Scientist: A tyrosine flanked by acidic residues marks this site on a DUF222 domain-containing protein from a Streptosporangiales bacterium. The binder is a nanobody, numbered sequentially rather than by an antibody scheme.

The target is: MRKPRHDQRQDWDYDELVAELRAWAAGDYGIEAAVDLLAAHGHWLARRDFRDACLHATAEHLVTDFDLPQVWLGFDTAAAIADHGRVPASGSELQMLAVAVELAGYSTSRPLGDLLRGLDDANTGHVLDAIAHAAGRRVVVSP

The starting nanobody is: EVQLVESGGGLVQAGGSLRLSCVASGIIISKKSMAWYRQPPGNERDWVATITRRNIFYADSVKGRFTVSRDNAKNTLYLQMNSLEPEDTATYYCWDDKSDIWGQGTLVTVSS

Computed backbone of the complex, before any changes:
């Protein structure tokens, strides 16, 4: 028997979830950048515990209401995770979450230099792409 | 009914390798999001890796040592574990993202 992931919504796998979050984010460059960064990084949106804490879905009895989003992220809760590290995660995994939170318009306790220090090449590329998107500009950062 | 059955766990020396299998029935796993988790003794279940339609993501603790793959003809998800360390000791579970169904788990013990 299939179950909604938060008791309130249809079951979505990762790819379906990302599509729904992008639909929610559409029209806000910062939220779009945050969702794209999390999707490109892959870590947080893949985790069931992160989804349980931060993912919100429209209740099934409200799904036919065209004005309600199907799913969205609670970036205030994500900020708390990034700042307190109360889940199993590496330093760089917490940094990537913190960058996404900042792009979405929420604050962490981490200064910008700490958010960026020591990221590998792949994660640095994801952050640069997200910053360019949030700024509304096309920045060519790949070879 | 969706069922996931893990196998391939066992006792292995540090530095060794194991391949875990997760055979799925009641769903077709091709182009679906599935994941491996592990539960170390006395601890919470930790995310290990996720395979999606287009990507494979790994926890930093296993990146470079573990590889996820699937065989669509056998409807089976694999976790190849190399360079095993005592800290990798856990019960390993496969998880089907869409159905939120877990397998029974297979125990991996890495001795030093």
């Amino acid at each position: 028997m299939r179950k909604p992931r938060h008791d309130q919504r249809q079951d979505w796998d990762y790819d379906e979830l990302v599509a729904e979050l992008r639909a929610w984010a559409a029209g806000d460059y910062g939220i779009e950048a945050a969702v794209d960064l999390l999707a490109a990084h892959g870590h947080w949106l893949a985790r069931r515990d992160f989804r349980d804490a931060c993912l919100h879905a429209t209740a099934e009895h409200l799904v036919t209401d065209f004005d309600l989003p199907q799913v969205w992220l609670g970036f205030d809760t994500a900020a708390a995770i990034a700042d307190h590290g109360r889940v199993p995660a590496s330093g760089s995994e917490l940094q990537m979450l913190a960058v996404a939170v900042e792009l979405a318009g929420y604050s962490t306790s981490r200064p910008l230099g700490d958010l960026l220090r020591g990221l590998d090449d792949a994660n640095t590329g994801h952050v640069l792409d997200a910053i360019a998107h949030a700024a509304g500009r096309r920045v060519v950062v790949s070879p | 009914e969706v069922q996931l059955v893990e196998s391939g766990g066992g006792l292995v020396q540090a530095g060794g390798s194991l391949r875990l299998s997760c055979v799925a029935s009641g769903i077709i796993i091709s182009k679906k999001s599935m994941a491996w988790y592990r539960q170390p003794p006395g601890n919470e279940r930790d995310w290990v890796a996720t395979i999606t339609r287009r990507n494979i993501f790994y926890a930093d603790s296993v990146k470079g040592r573990f590889t996820v793959s699937r065989d669509n003809a056998k409807n089976t998800l694999y976790l190849q574990m190399n360079s095993l360390e005592p800290e990798d000791t856990a019960t390993y579970y496969c998880w089907d993202d869409k159905s939120d169904i877990w397998g029974q788990g297979t125990l991996v013990t890495v001795s030093s």

How do they meet?

Colleague: That tyrosine, target Y14, lies against binder S33, T52 and F57. The nanobody's framework also contacts the target, and CDR3 pairs with its charged residues. All structures and outcomes here are computed, not measured.

Scientist: Should I prioritize F57Y/D100W when choosing binders to make?

Colleague: No, predicted binding falls sharply. In the starting design, CDR2's F57 rests on target Y14, H41 and G42, while CDR3's D100 forms a salt bridge with target R48. Tryptophan cannot supply that charge, but the variant has no reliable placement, and either substitution could be responsible.

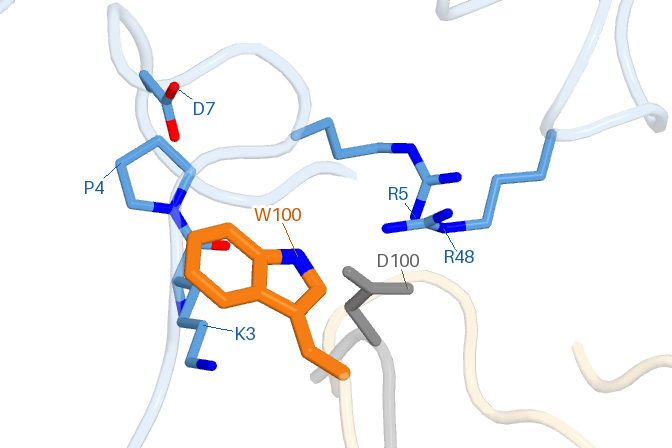
D100W overlaid on the earlier pose near target K3, P4, R5, D7 and R48, with the old side chain gray, the new one orange and target residues blue. Only one of the repeated predictions is pictured each time, with dashes for its possible hydrogen bonds; the text counts only contacts that most of the models share.

Scientist: Is F57V/S99Y an upgrade?

Colleague: No, a large predicted downgrade, with no dependable model of the complex. Valine may be too short to cover target Y14, H41 and G42, while tyrosine adds bulk where binder S99 only grazes target D11. Their effects cannot be separated.

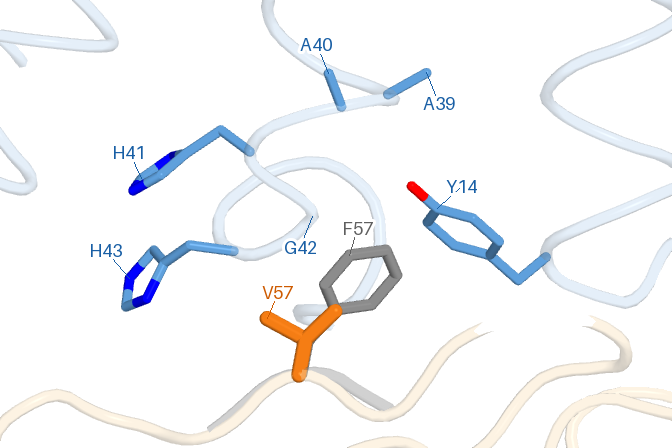
F57V overlaid on the earlier pose, with target Y14 and A39 through H43.

Scientist: Following T52Q/D100N, how does the binder compare with the running best, still the starting design?

Colleague: It is predicted to bind far worse, and its position is uncertain. Glutamine lengthens a side chain already against target Y14, and asparagine removes the charge facing target R48. Crowding, the lost salt bridge or both could explain it.

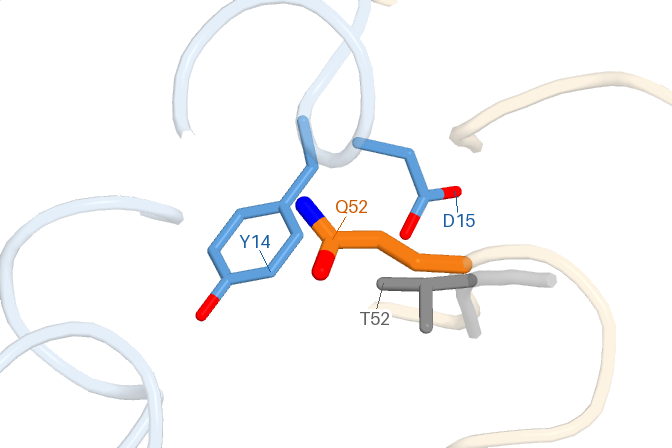
T52Q overlaid on the earlier pose, with target Y14 and D15.

Scientist: Should I prioritize S99R?

Colleague: No, expected binding drops steeply. The serine's faint contact with target D11 hardly explains that, and the variant cannot be placed reliably. Perhaps this part of CDR3 cannot accommodate a long, charged side chain.

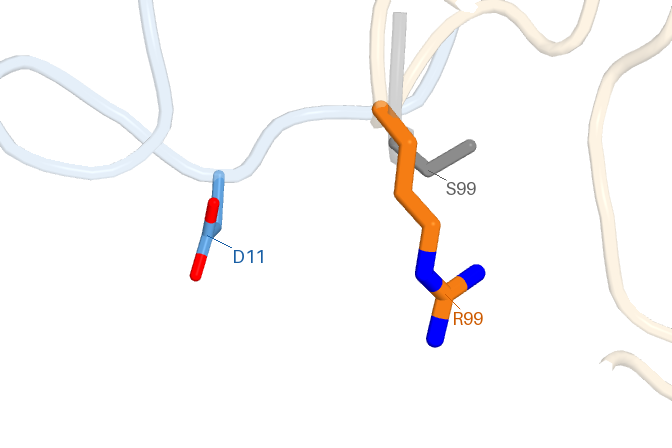
S99R with target D11.

Scientist: Is D97Y an upgrade?

Colleague: Yes, a predicted upgrade, and it becomes the running best. The aspartate touches target D13, hydrogen-bonds to the Y14 backbone and forms a salt bridge with R51. Tyrosine instead lies against target A46 and R51 and bonds to the A46 backbone. Binder S33 also trades its packing against target D13 for hydrogen bonds to D13 and the Y14 backbone. Together these may outweigh the lost salt bridge.

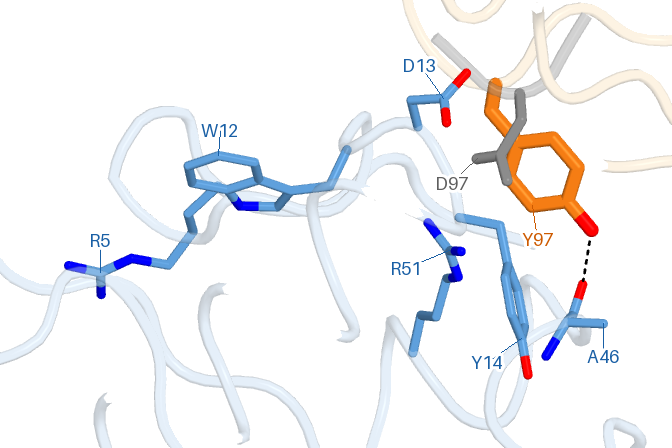
D97Y with target R5, W12, D13, Y14, A46 and R51.

Scientist: With R54S/Y58A added, how does it compare?

Colleague: It is predicted to bind better, so both substitutions carry forward alongside D97Y. Neither CDR2 position holds a consistent contact with the target before or after, so the contacts leave this gain unexplained.

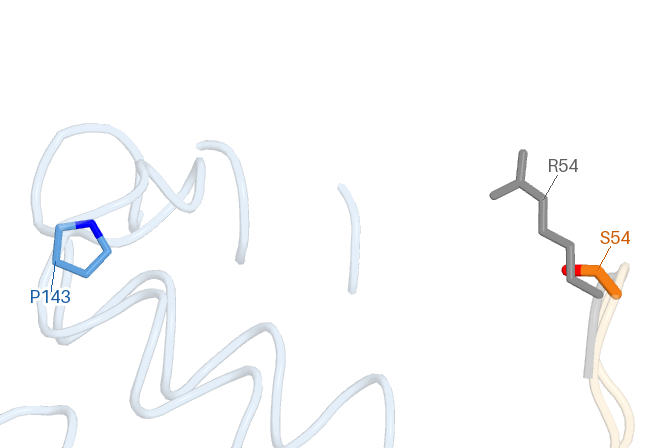
R54S with target P143.

Scientist: Should I prioritize Y97D/S99T?

Colleague: Yes, computed binding rises, making R54S/Y58A/S99T the running best. Restored D97 leaves target A46 and recovers its contact with D13, its bond to the Y14 backbone and its salt bridge with R51. Binder T99 has no lasting target contact, but neighboring K98 gains a hydrogen bond to the target's D11 backbone and settles against W12. Threonine may help shape the loop, although this variant doesn't isolate it.

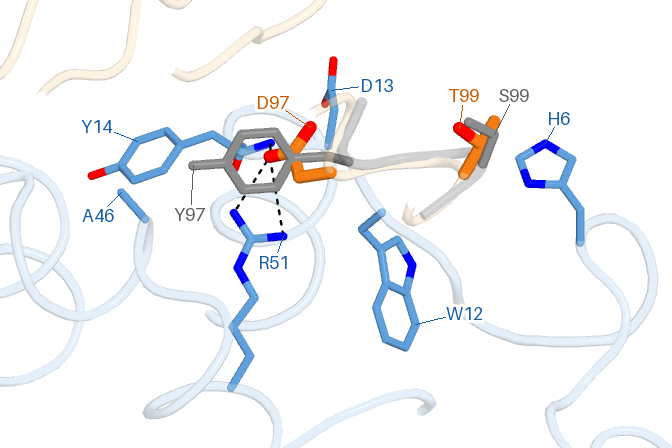
Y97D/S99T with target H6, W12, D13, Y14, A46 and R51.

Scientist: Is A59H/K98Y an upgrade?

Colleague: No, a severe predicted downgrade, without a trustworthy bound structure. Tyrosine cannot reproduce the salt bridge from binder K98 to target E16, and histidine enlarges a residue that just brushes target E93. Either could do the damage.

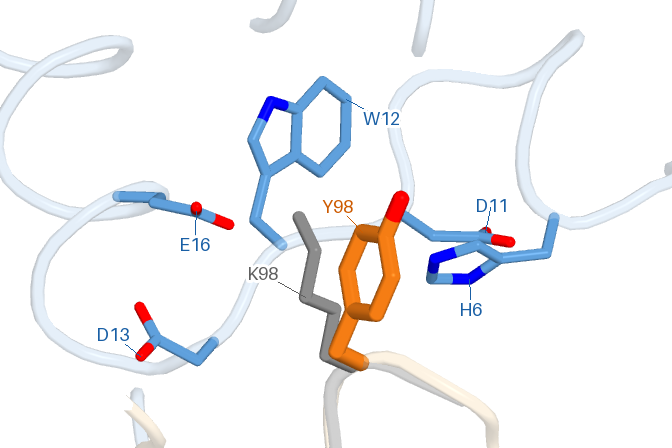
K98Y overlaid on the earlier pose, with target H6, D11, W12, D13 and E16.

Scientist: How does D97Y/K98N compare with the running best?

Colleague: Its modelled binding is far worse. Binder Y97 again reaches target A46 and R51, but N98 only skims Q10, D11 and D13, losing the lysine's backbone bond, packing and salt bridge. Since D97Y alone helps in the starting design, I suspect the short, neutral asparagine, though the background differs here.

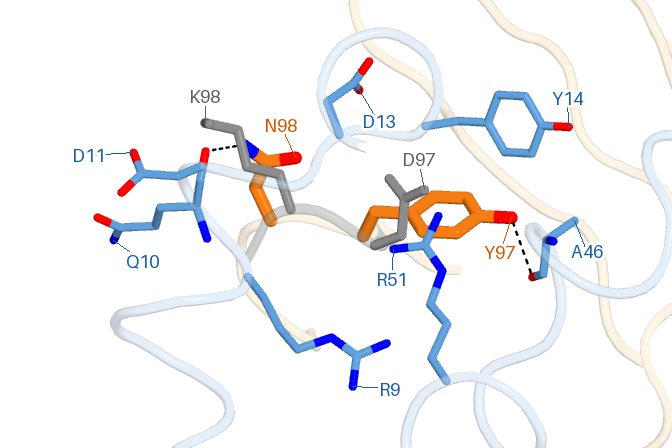
D97Y/K98N with target R9, Q10, D11, D13, Y14, A46 and R51.

Scientist: Should I prioritize K32R/A58Y?

Colleague: No, predicted binding falls. In CDR1, arginine grazes target D13 just as lysine does, and restored Y58 scarcely reaches target E93. Binder D97 gains a salt bridge with target R9 but loses packing against R51, while binder K98 lifts off target W12 and D13. Those indirect losses may matter, but neither substitution can be singled out.

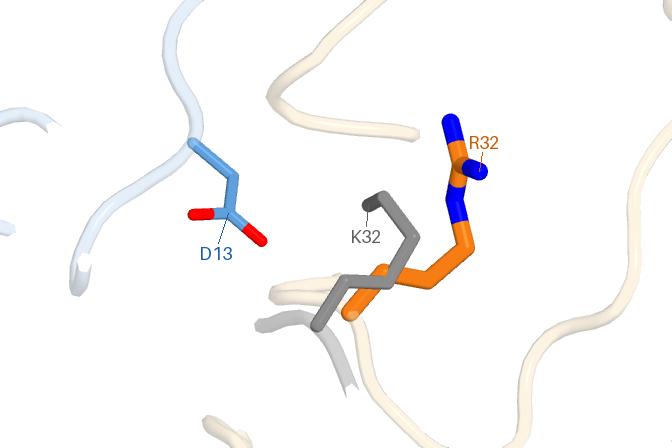
K32R with target D13.

Scientist: Is R53K an upgrade?

Colleague: No, more of a predicted sidegrade, so R53 stays. Both residues lean on target D15 and hydrogen-bond to it through their own backbone. With charge and contacts preserved, a similar result makes sense.

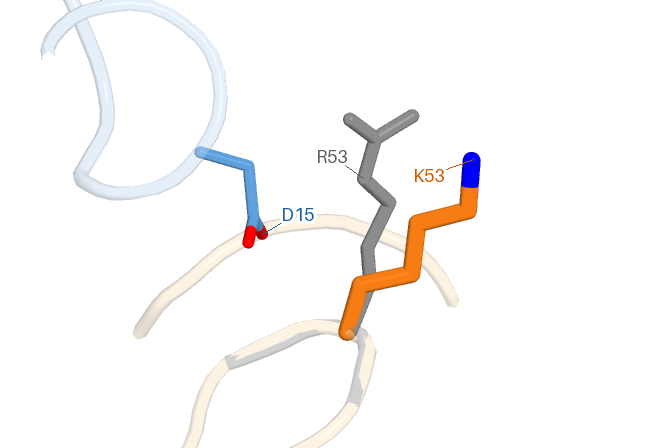
R53K with target D15.

Scientist: Following T99V, how does the binder compare?

Colleague: It is expected to bind far worse. Neither residue engages the target steadily, yet binder K98 loses its bond to the target's D11 backbone, and binder S33 its packing against D13. Valine is nearly threonine's shape, with a methyl replacing the hydroxyl, so I infer that the hydroxyl helps arrange CDR3.

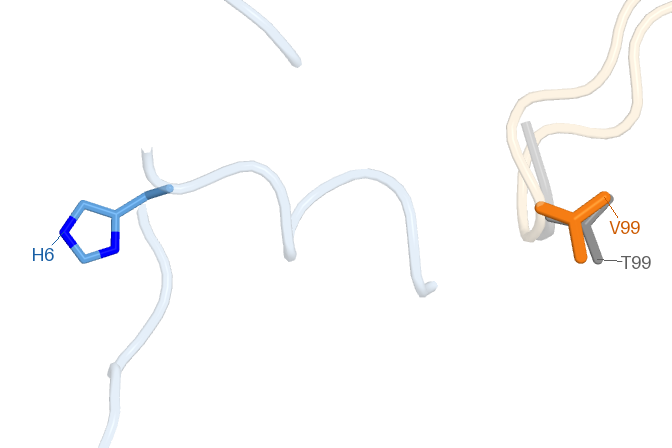
T99V with target H6.

Scientist: Should I prioritize T50W?

Colleague: No, computed binding falls a long way. Binder T50 already sits against target A46, so an indole ring probably lacks room. With no credible placement for the variant, that remains an inference.

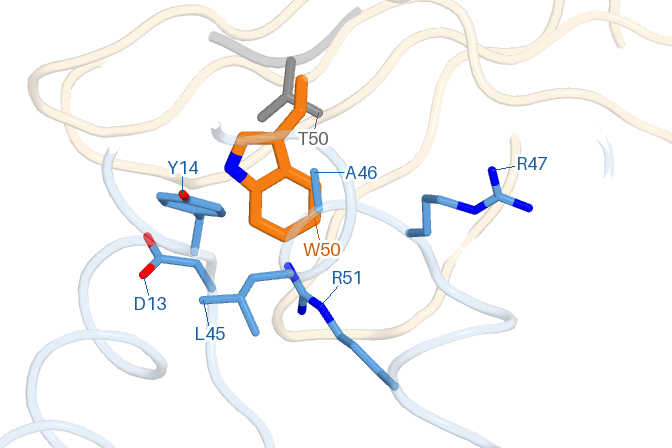
T50W overlaid on the earlier pose, with target D13, Y14, L45, A46, R47 and R51.

Scientist: Is D100E an upgrade?

Colleague: No, a major predicted downgrade, and the bound arrangement is unresolved. Glutamate keeps the charge that pairs with target R48 but adds a methylene. The salt bridge may need aspartate's reach as well as its charge, which also fits the variants carrying tryptophan or asparagine here.

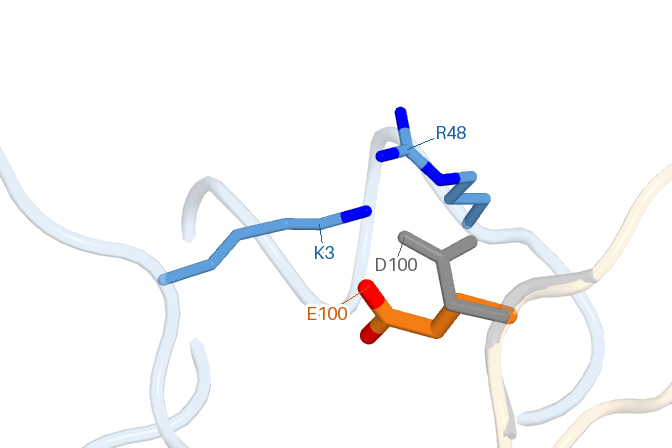
D100E overlaid on the earlier pose, with target K3 and R48.

Scientist: How does R53S/F57L compare with the running best?

Colleague: It is predicted to bind comparably and isn't carried forward. Binder S53 keeps the backbone bond to target D15 and replaces packing with a side-chain hydrogen bond. Binder L57 still covers target Y14 and G42, but not H41. Elsewhere, binder D97 gains a salt bridge with target R9 while some packing disappears, so gains and losses may cancel.

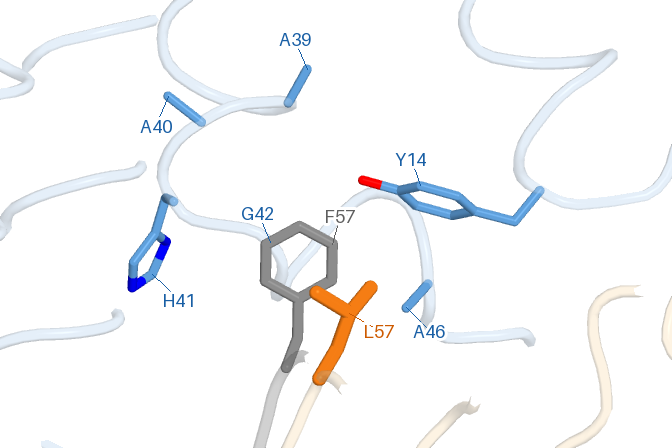
F57L with target Y14, A39 through G42, and A46.

Scientist: Which design comes out best overall?

Colleague: The one carrying R54S/Y58A/S99T, which has a confidently modelled interface and is predicted to bind far better than the start.

Its sequence is: EVQLVESGGGLVQAGGSLRLSCVASGIIISKKSMAWYRQPPGNERDWVATITRSNIFAADSVKGRFTVSRDNAKNTLYLQMNSLEPEDTATYYCWDDKTDIWGQGTLVTVSS

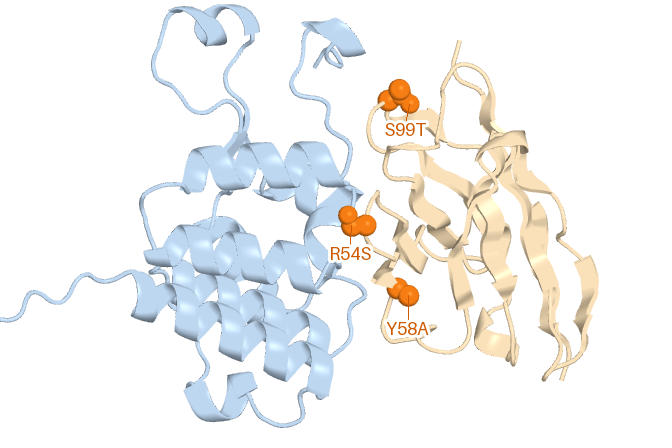
The whole final complex, with the target pale blue, the binder pale orange and the side chains of R54S/Y58A/S99T as orange spheres.

Scientist: So what does this target want from a binder?

Colleague: The predictions favor a CDR3 that complements the target's charges: K98 toward target E16, D100 toward R48 and D97 toward R51, though tyrosine at 97 does better in the starting background. Binder position 99 seems to suit a small, hydroxyl-bearing residue despite making little contact.

In CDR2, they favor compact threonines at 50 and 52, against target A46 and Y14, and phenylalanine at 57 over Y14, with leucine tolerated alongside R53S. Position 53 holds target D15 through its backbone and accepts some variety, while S54 and A58 are favored as a pair. Framework Y37, D46, W47 and D60, along with S33, W95 and W102, supply the rest of the binder's interface, but no variant probes them.

The predictions argue against tryptophan at 50, arginine or valine at 99, and even glutamate at 100. On evidence from paired substitutions only, they also discourage giving up the lysine at 98.